A binder at this site has to cover exposed hydrophobic side chains on a helix and a neighbouring strand, while also accommodating the arginines and polar backbone around them. The target is a BrnT family toxin from Alphaproteobacteria.

Target sequence: MARCGEVFDGATITIVDDRPDYGEVRNISIGHLDGRMVVVVWTPRGAARRIISMRKANDREQAFYSPRFR

Starting minibinder, 80 residues: SRREGYRRLAEKAKAILERAGSMSRRELLRAAESLFEDLAEVDPDLGEFFLSDDMRSVMENKANARLILSLAYVYYAARA

This is the structural model for those sequences.
């Protein structure tokens, strides 16, 4: 996950995931890495982000979010 | 037509967003669900995605619901 921070150098969409099962607030950010749309789950740690996971966006997610990035 | 359907969806999304600040969490979630039920008539696969239990849970947070509705507005407007 060493390159996950590069996603936040460009435009992102962030959804706050505050479901009670987590014990902490998590953020879901949609952005791009190497030109590919990715979904990043993270939580704040002071001024930094602790990355929990990153995956490629599926086709439905790409279709829905793409107009926002144009 | 499909374009006319999306135009009406965009107008509905915009109307919800204009009054979202005065709505309760439950009112906003129900309005979003109604919008996505209408979406299911135009694009069944996308409508089912937003009516899933996971997306409903995400939209129980009022700020998330407003964000998702704003994204939906842009999506519908692009197809109108």
């Amino acid at each position: 996950m060493a390159r996950c921070g590069e996603v936040f150098d460009g435009a992102t969409i962030t959804i706050v995931d505050d479901r009670p099962d987590y014990g902490e607030v998590r953020n879901i950010s949609i952005g791009h890495l190497d030109g590919r749309m990715v979904v990043v789950v993270w939580t704040p740690r002071g001024a930094a982000r602790r990355i929990i996971s990153m995956r490629k966006a599926n086709d439905r997610e790409q279709a829905f979010y793409s107009p926002r990035f144009r | 037509s499909r374009r006319e359907g999306y135009r009406r969806l965009a107008e509905k999304a915009k109307a919800i967003l204009e009054r979202a600040g005065s709505m309760s969490r439950r009112e906003l979630l129900r309005a979003a669900e109604s919008l996505f039920e209408d979406l299911a008539e135009v694009d069944p696969d996308l409508g089912e995605f937003f009516l899933s239990d996971d997306m409903r849970s995400v939209m129980e947070n009022k700020a998330n619901a407003r964000l998702i509705l704003s994204l939906a507005y842009v999506y519908y407007a692009a197809r109108a």

The structures were modelled and the outcomes computed, so every effect on binding is a prediction rather than a measurement.

At the start, binder helices 3 and 5 lay against the target helix carrying R60 and F64. Helix 5 also reached the target strand from I13 to V16, and helix 4 met target R19. All mutations were in the binder.

## Step 1: L67H

Binder L67, in helix 5, rested against target I13. It seemed that L67H left predicted affinity lower than that of the starting design. The variant could not be placed reliably, though a polar imidazole was plausibly a poor partner for isoleucine.

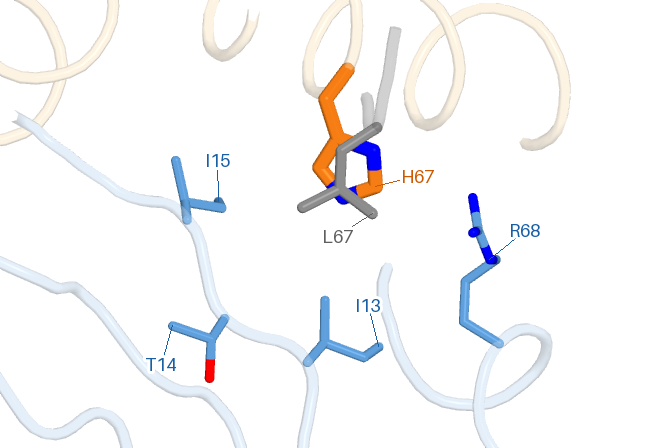
L67H with target I13, T14, I15 and R68, showing the old side chain in gray, the new in orange and target residues in blue. Only one of the repeated predictions is pictured each time, with dashes for its possible hydrogen bonds; the text follows the consensus of the predictions, so the two can differ.

## Step 2: A72L

The methyl group of binder A72, also in helix 5, touched target F64. Under A72L, predicted affinity went down. No dependable binding geometry emerged; leucine may have needed more room than the position offered.

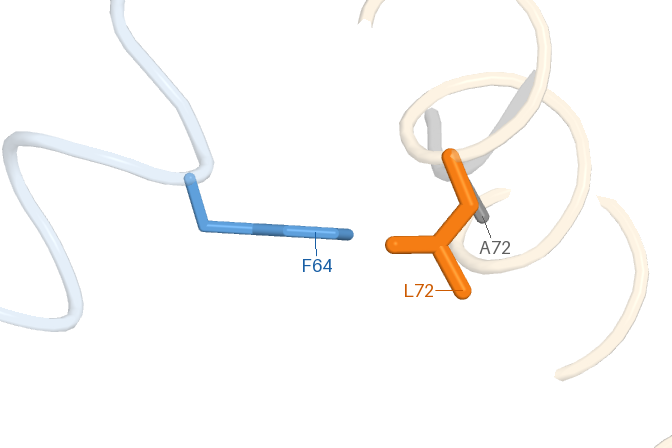
A72L laid onto the earlier design's pose, with target F64.

## Step 3: F50L

Binder F50 met target F64 from helix 3. With F50L, predicted affinity improved greatly over the start, and this became the best design so far. Leucine kept the contact, while binder L46 gained target F64 and binder F49 gained target E61 and F64. The smaller side chain probably let its neighbours settle around the target's ring.

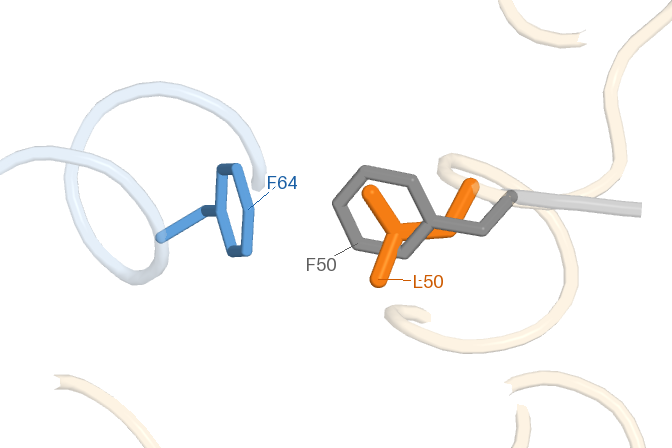
F50L with target F64.

## Step 4: N64D

Binder N64, in helix 5, touched target I15 and hydrogen-bonded to the backbone of target V16. The N64D variant was predicted to bind far less strongly than the best design so far. Its placement was uncertain. Aspartate lacks the amide's hydrogen-bond donor and adds a charge, either of which could have been costly against the strand.

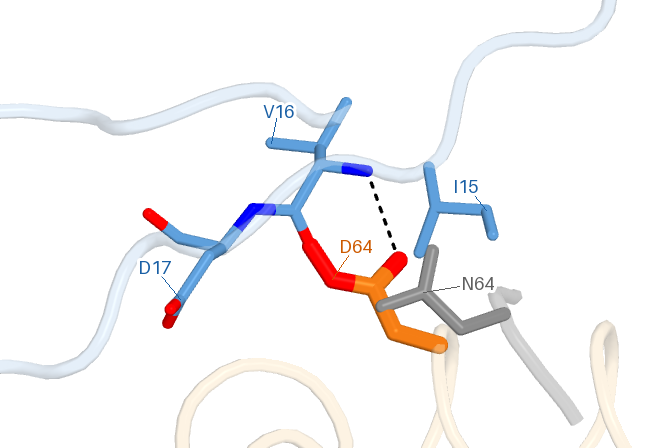
N64D with target I15, V16 and D17.

## Step 5: A72W

In the F50L design, binder A72 still faced target F64. A72W appeared to leave computed affinity much lower. Tryptophan only grazed that ring, and although binder I68 and Y75 found new contacts, those from binder L71, V74 and Y75 to target I13, P67 and A63, respectively, disappeared. The indole probably disturbed the seating of helix 5.

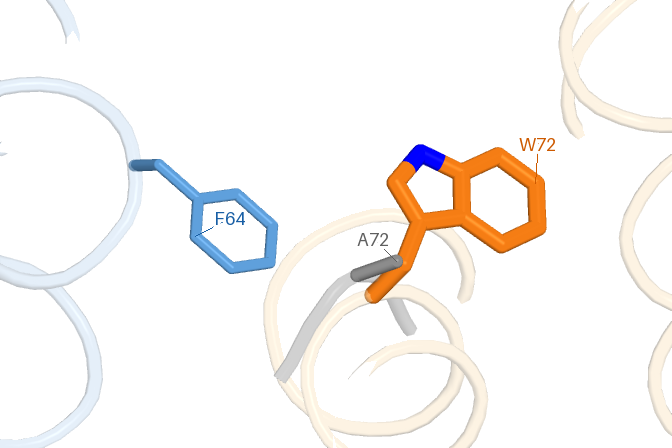
A72W with target F64.

## Step 6: V74E

Binder V74, further along helix 5, leaned on target P67. Under V74E, predicted affinity went up, and the mutation was carried forward with F50L. Glutamate lay against target R68 and formed a salt bridge with it, while binder S70 gained a hydrogen bond to the same arginine. Charge pairing was the likely benefit.

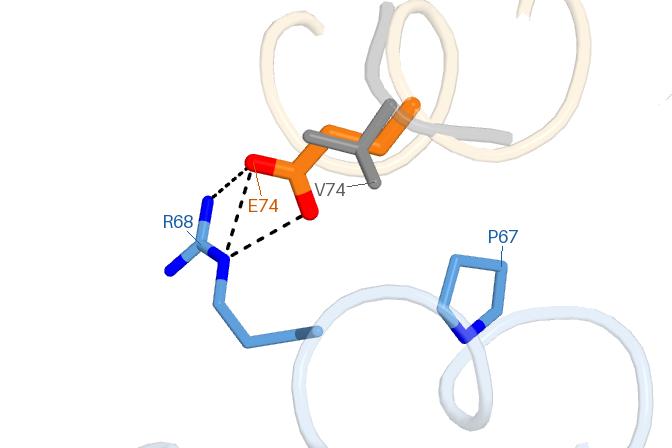
V74E with target P67 and R68.

## Step 7: E37D

Binder E37, in helix 2, had no consistent contact with the target. With E37D, predicted affinity was roughly retained, and the mutation was not kept. Aspartate also lacked a steady partner, which presumably explained the indifference.

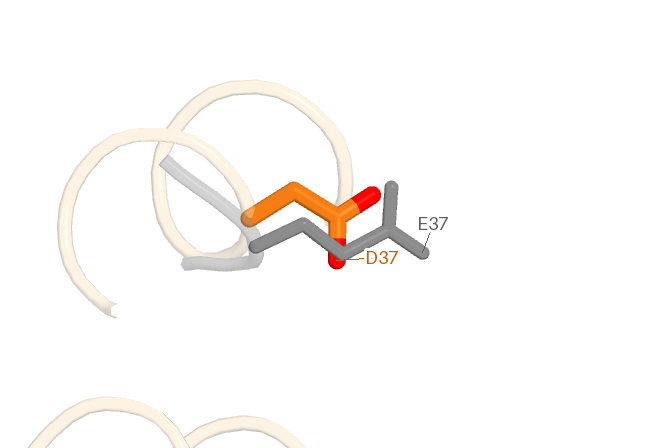
E37D, with no target residue near enough to draw.

## Step 8: L67F

Binder L67 now only brushed target I13, T14, I15 and R68. The L67F variant was predicted to bind much less strongly than the best design so far. Phenylalanine made fuller contact with target I13 and I15, and binder I68 reached target F64, but binder L71 lost target I13. The ring may have won its contacts at the expense of a better arrangement nearby.

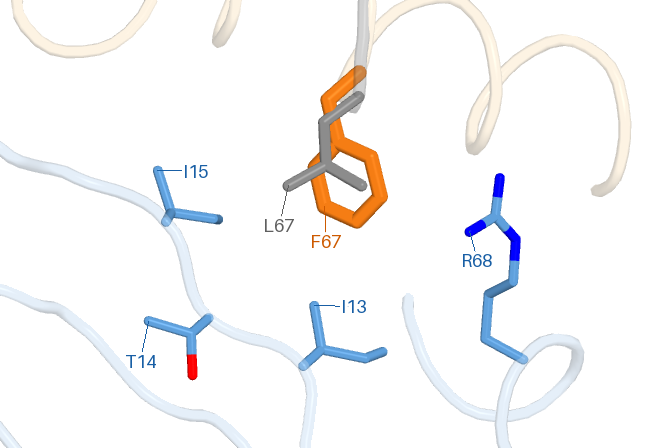
L67F with target I13, T14, I15 and R68.

## Step 9: A77M

Binder A77, near the end of helix 5, made no lasting target contact. It seemed that A77M left computed affinity about where it was, so alanine stayed. Even the longer methionine apparently had nothing to engage.

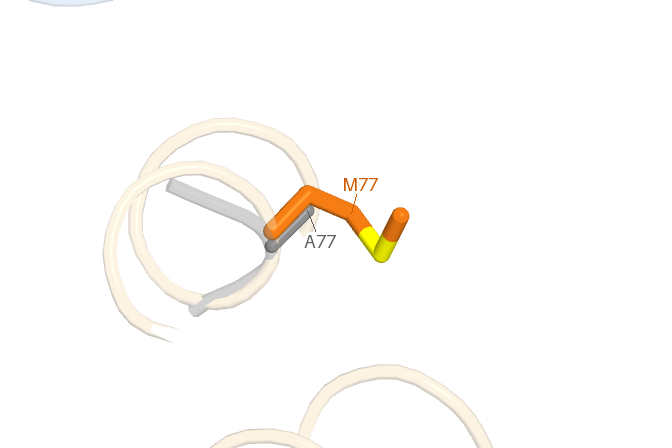
A77M, with no target residue near enough to draw.

## Step 10: E74S

Binder E74 lay along target R68 in a salt bridge. Under E74S, predicted affinity fell. Serine merely skimmed target P67 and the bridge was gone, supporting the idea that the negative charge mattered.

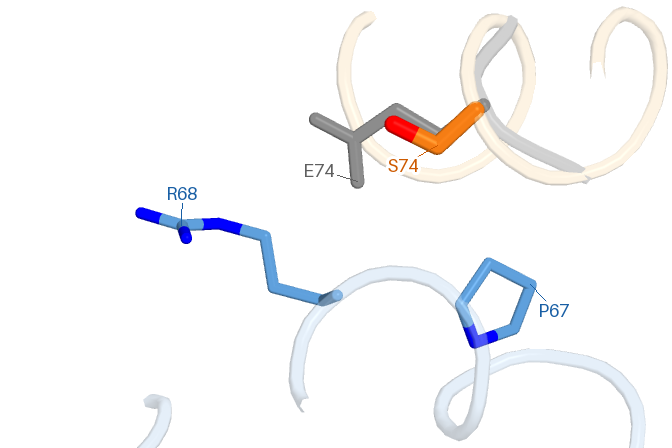
E74S with target P67 and R68.

## Step 11: L71I

Binder L71, in helix 5, sat among target I13, F64, Y65 and R68. With L71I, predicted affinity diminished relative to the best design so far. Isoleucine lost target R68 but kept the others. Binder D45 gained a salt bridge to target R60 and binder I68 touched target F64, evidently without compensating. Branching nearer the backbone probably fitted this spot less well.

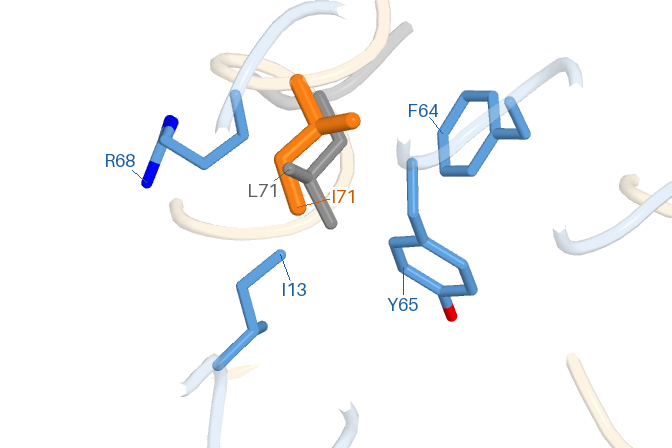
L71I with target I13, F64, Y65 and R68.

## Step 12: F49K

Binder F49, in helix 3, covered target R60, E61 and F64. The F49K variant was predicted to bind less strongly than the best design so far. Lysine touched target E61 and R55, bringing its positive charge near the arginine's, and the binder shifted. New contacts formed with target N58, R60 and E61, while packing against target I13, R19 and R68 was lost. Repulsion and the missing ring may both have contributed.

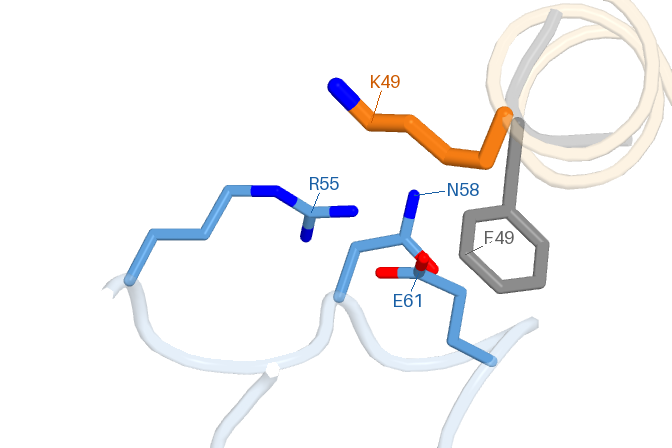
F49K with target R55, N58 and E61, the old binder laid onto the new pose.

## Step 13: N64L

Binder N64 still touched target I15 and bonded to the target V16 backbone. N64L appeared to leave predicted affinity far lower. There was no trustworthy pose to inspect, but leucine is similar in size and its side chain cannot hydrogen-bond, which pointed to a need for the amide.

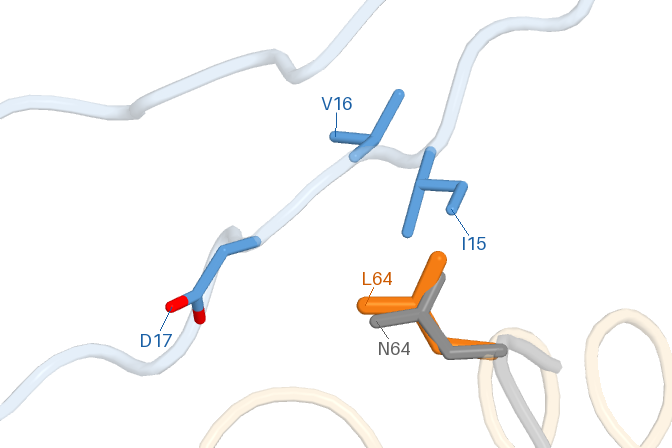
N64L with target I15, V16 and D17.

## Step 14: A72I

Binder A72 remained against target F64. Under A72I, computed affinity dropped. Isoleucine kept that contact and binder I68 joined it, but binder D45 came away from target R60. Together with leucine and tryptophan, this suggested a space best suited to a small residue.

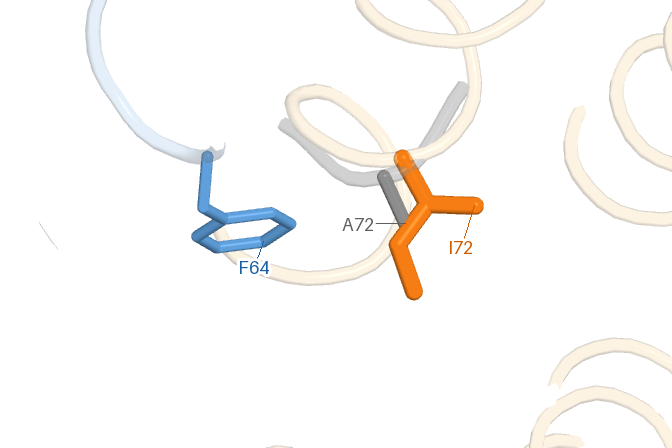
A72I with target F64.

## Step 15: L46M

Binder L46, in helix 3, rested on target F64. With L46M, predicted affinity improved over the best design so far, and the mutation joined F50L+V74E. Methionine spanned target R60, A63 and F64, although binder D45 and S57 lost their packing against target R60 and R19, respectively. Its flexible, unbranched chain probably followed the helix surface more closely.

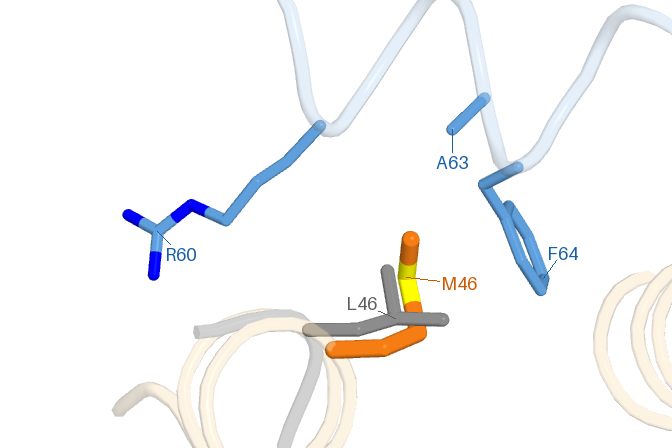
L46M with target R60, A63 and F64.

## Step 16: N64W

In the updated design, binder N64 retained its contacts with target I15 and V16. It seemed that N64W left predicted affinity much lower. Tryptophan touched target I15 but made no bond to the target V16 backbone, and binder L71 lost target I13. Added bulk was apparently no substitute for that hydrogen bond.

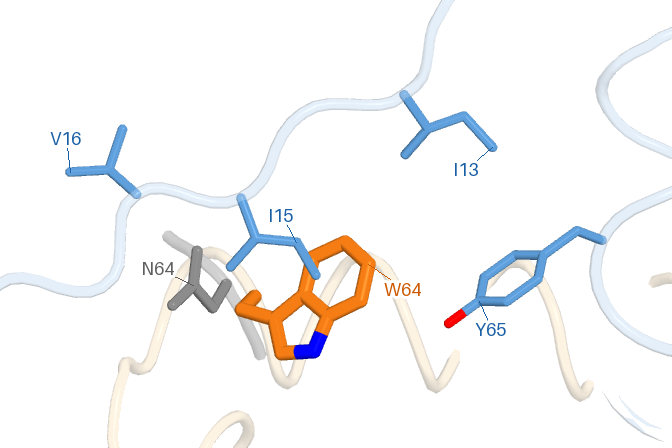
N64W with target I13, I15, V16 and Y65.

## Step 17: M46Y

Binder M46 lay across target R60, A63 and F64. Under M46Y, predicted affinity fell sharply. Tyrosine kept the first two but lost target F64. Salt bridges from binder E48 to target R60 and from binder D54 to target R19 also went, while binder D45 traded its backbone hydrogen bond with target R60 for a salt bridge. The rigid ring probably could not fit as methionine had.

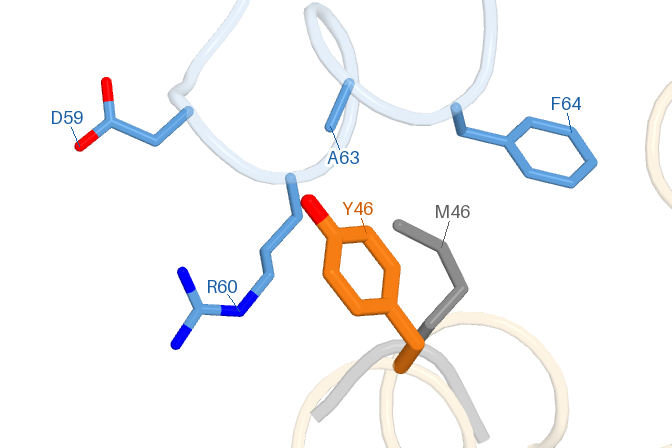
M46Y with target D59, R60, A63 and F64.

## Step 18: E74D

Binder E74 both lay against target R68 and paired with its charge. With E74D, predicted affinity was essentially retained, and glutamate stayed. Aspartate kept the salt bridge without the packing, and binder S70 gained a backbone hydrogen bond with that arginine. Charge seemed to matter more than length.

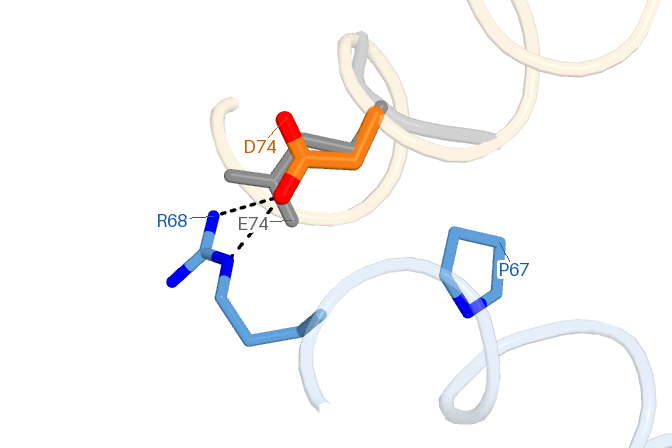
E74D with target P67 and R68.

## The resulting design

The best design overall was L46M+F50L+V74E, predicted to bind far better than the start, with a confidently modelled interface.

Final sequence: SRREGYRRLAEKAKAILERAGSMSRRELLRAAESLFEDLAEVDPDMGEFLLSDDMRSVMENKANARLILSLAYEYYAARA

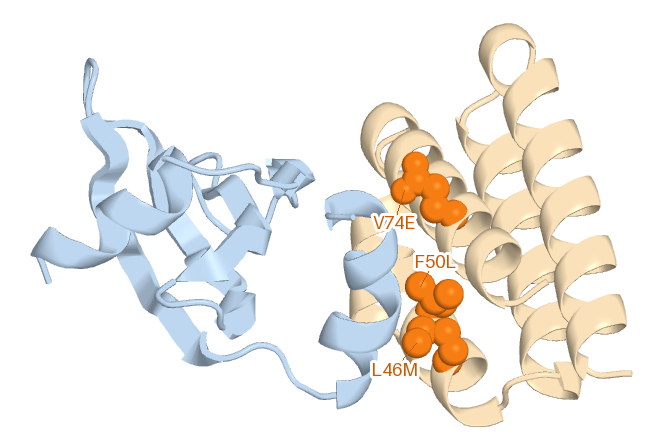
The whole final complex, with the target pale blue, the binder pale orange and the side chains changed by L46M+F50L+V74E as orange spheres.

## What this target wants

The predictions favor a closely fitted hydrophobic cluster around target F64. On the binder, that means flexible methionine at 46, phenylalanine at 49, leucine at 50 and 71, and small alanine at 72, with the untested Y75 alongside. Against the target strand, they favor leucine at binder position 67 and, especially, asparagine at 64 to hydrogen-bond with the target V16 backbone.

At the rim, they favor an acid of either length at binder position 74 to pair with target R68. Binder E48 and D54 likewise paired with target R60 and R19, though neither was varied, while the changes at binder positions 37 and 77 made little predicted difference.

The predictions argue against aromatic rings at binder positions 46, 50, 67 and 72, larger aliphatic residues at 72, isoleucine at 71, lysine at 49, and giving up the amide at 64 or the charge at 74.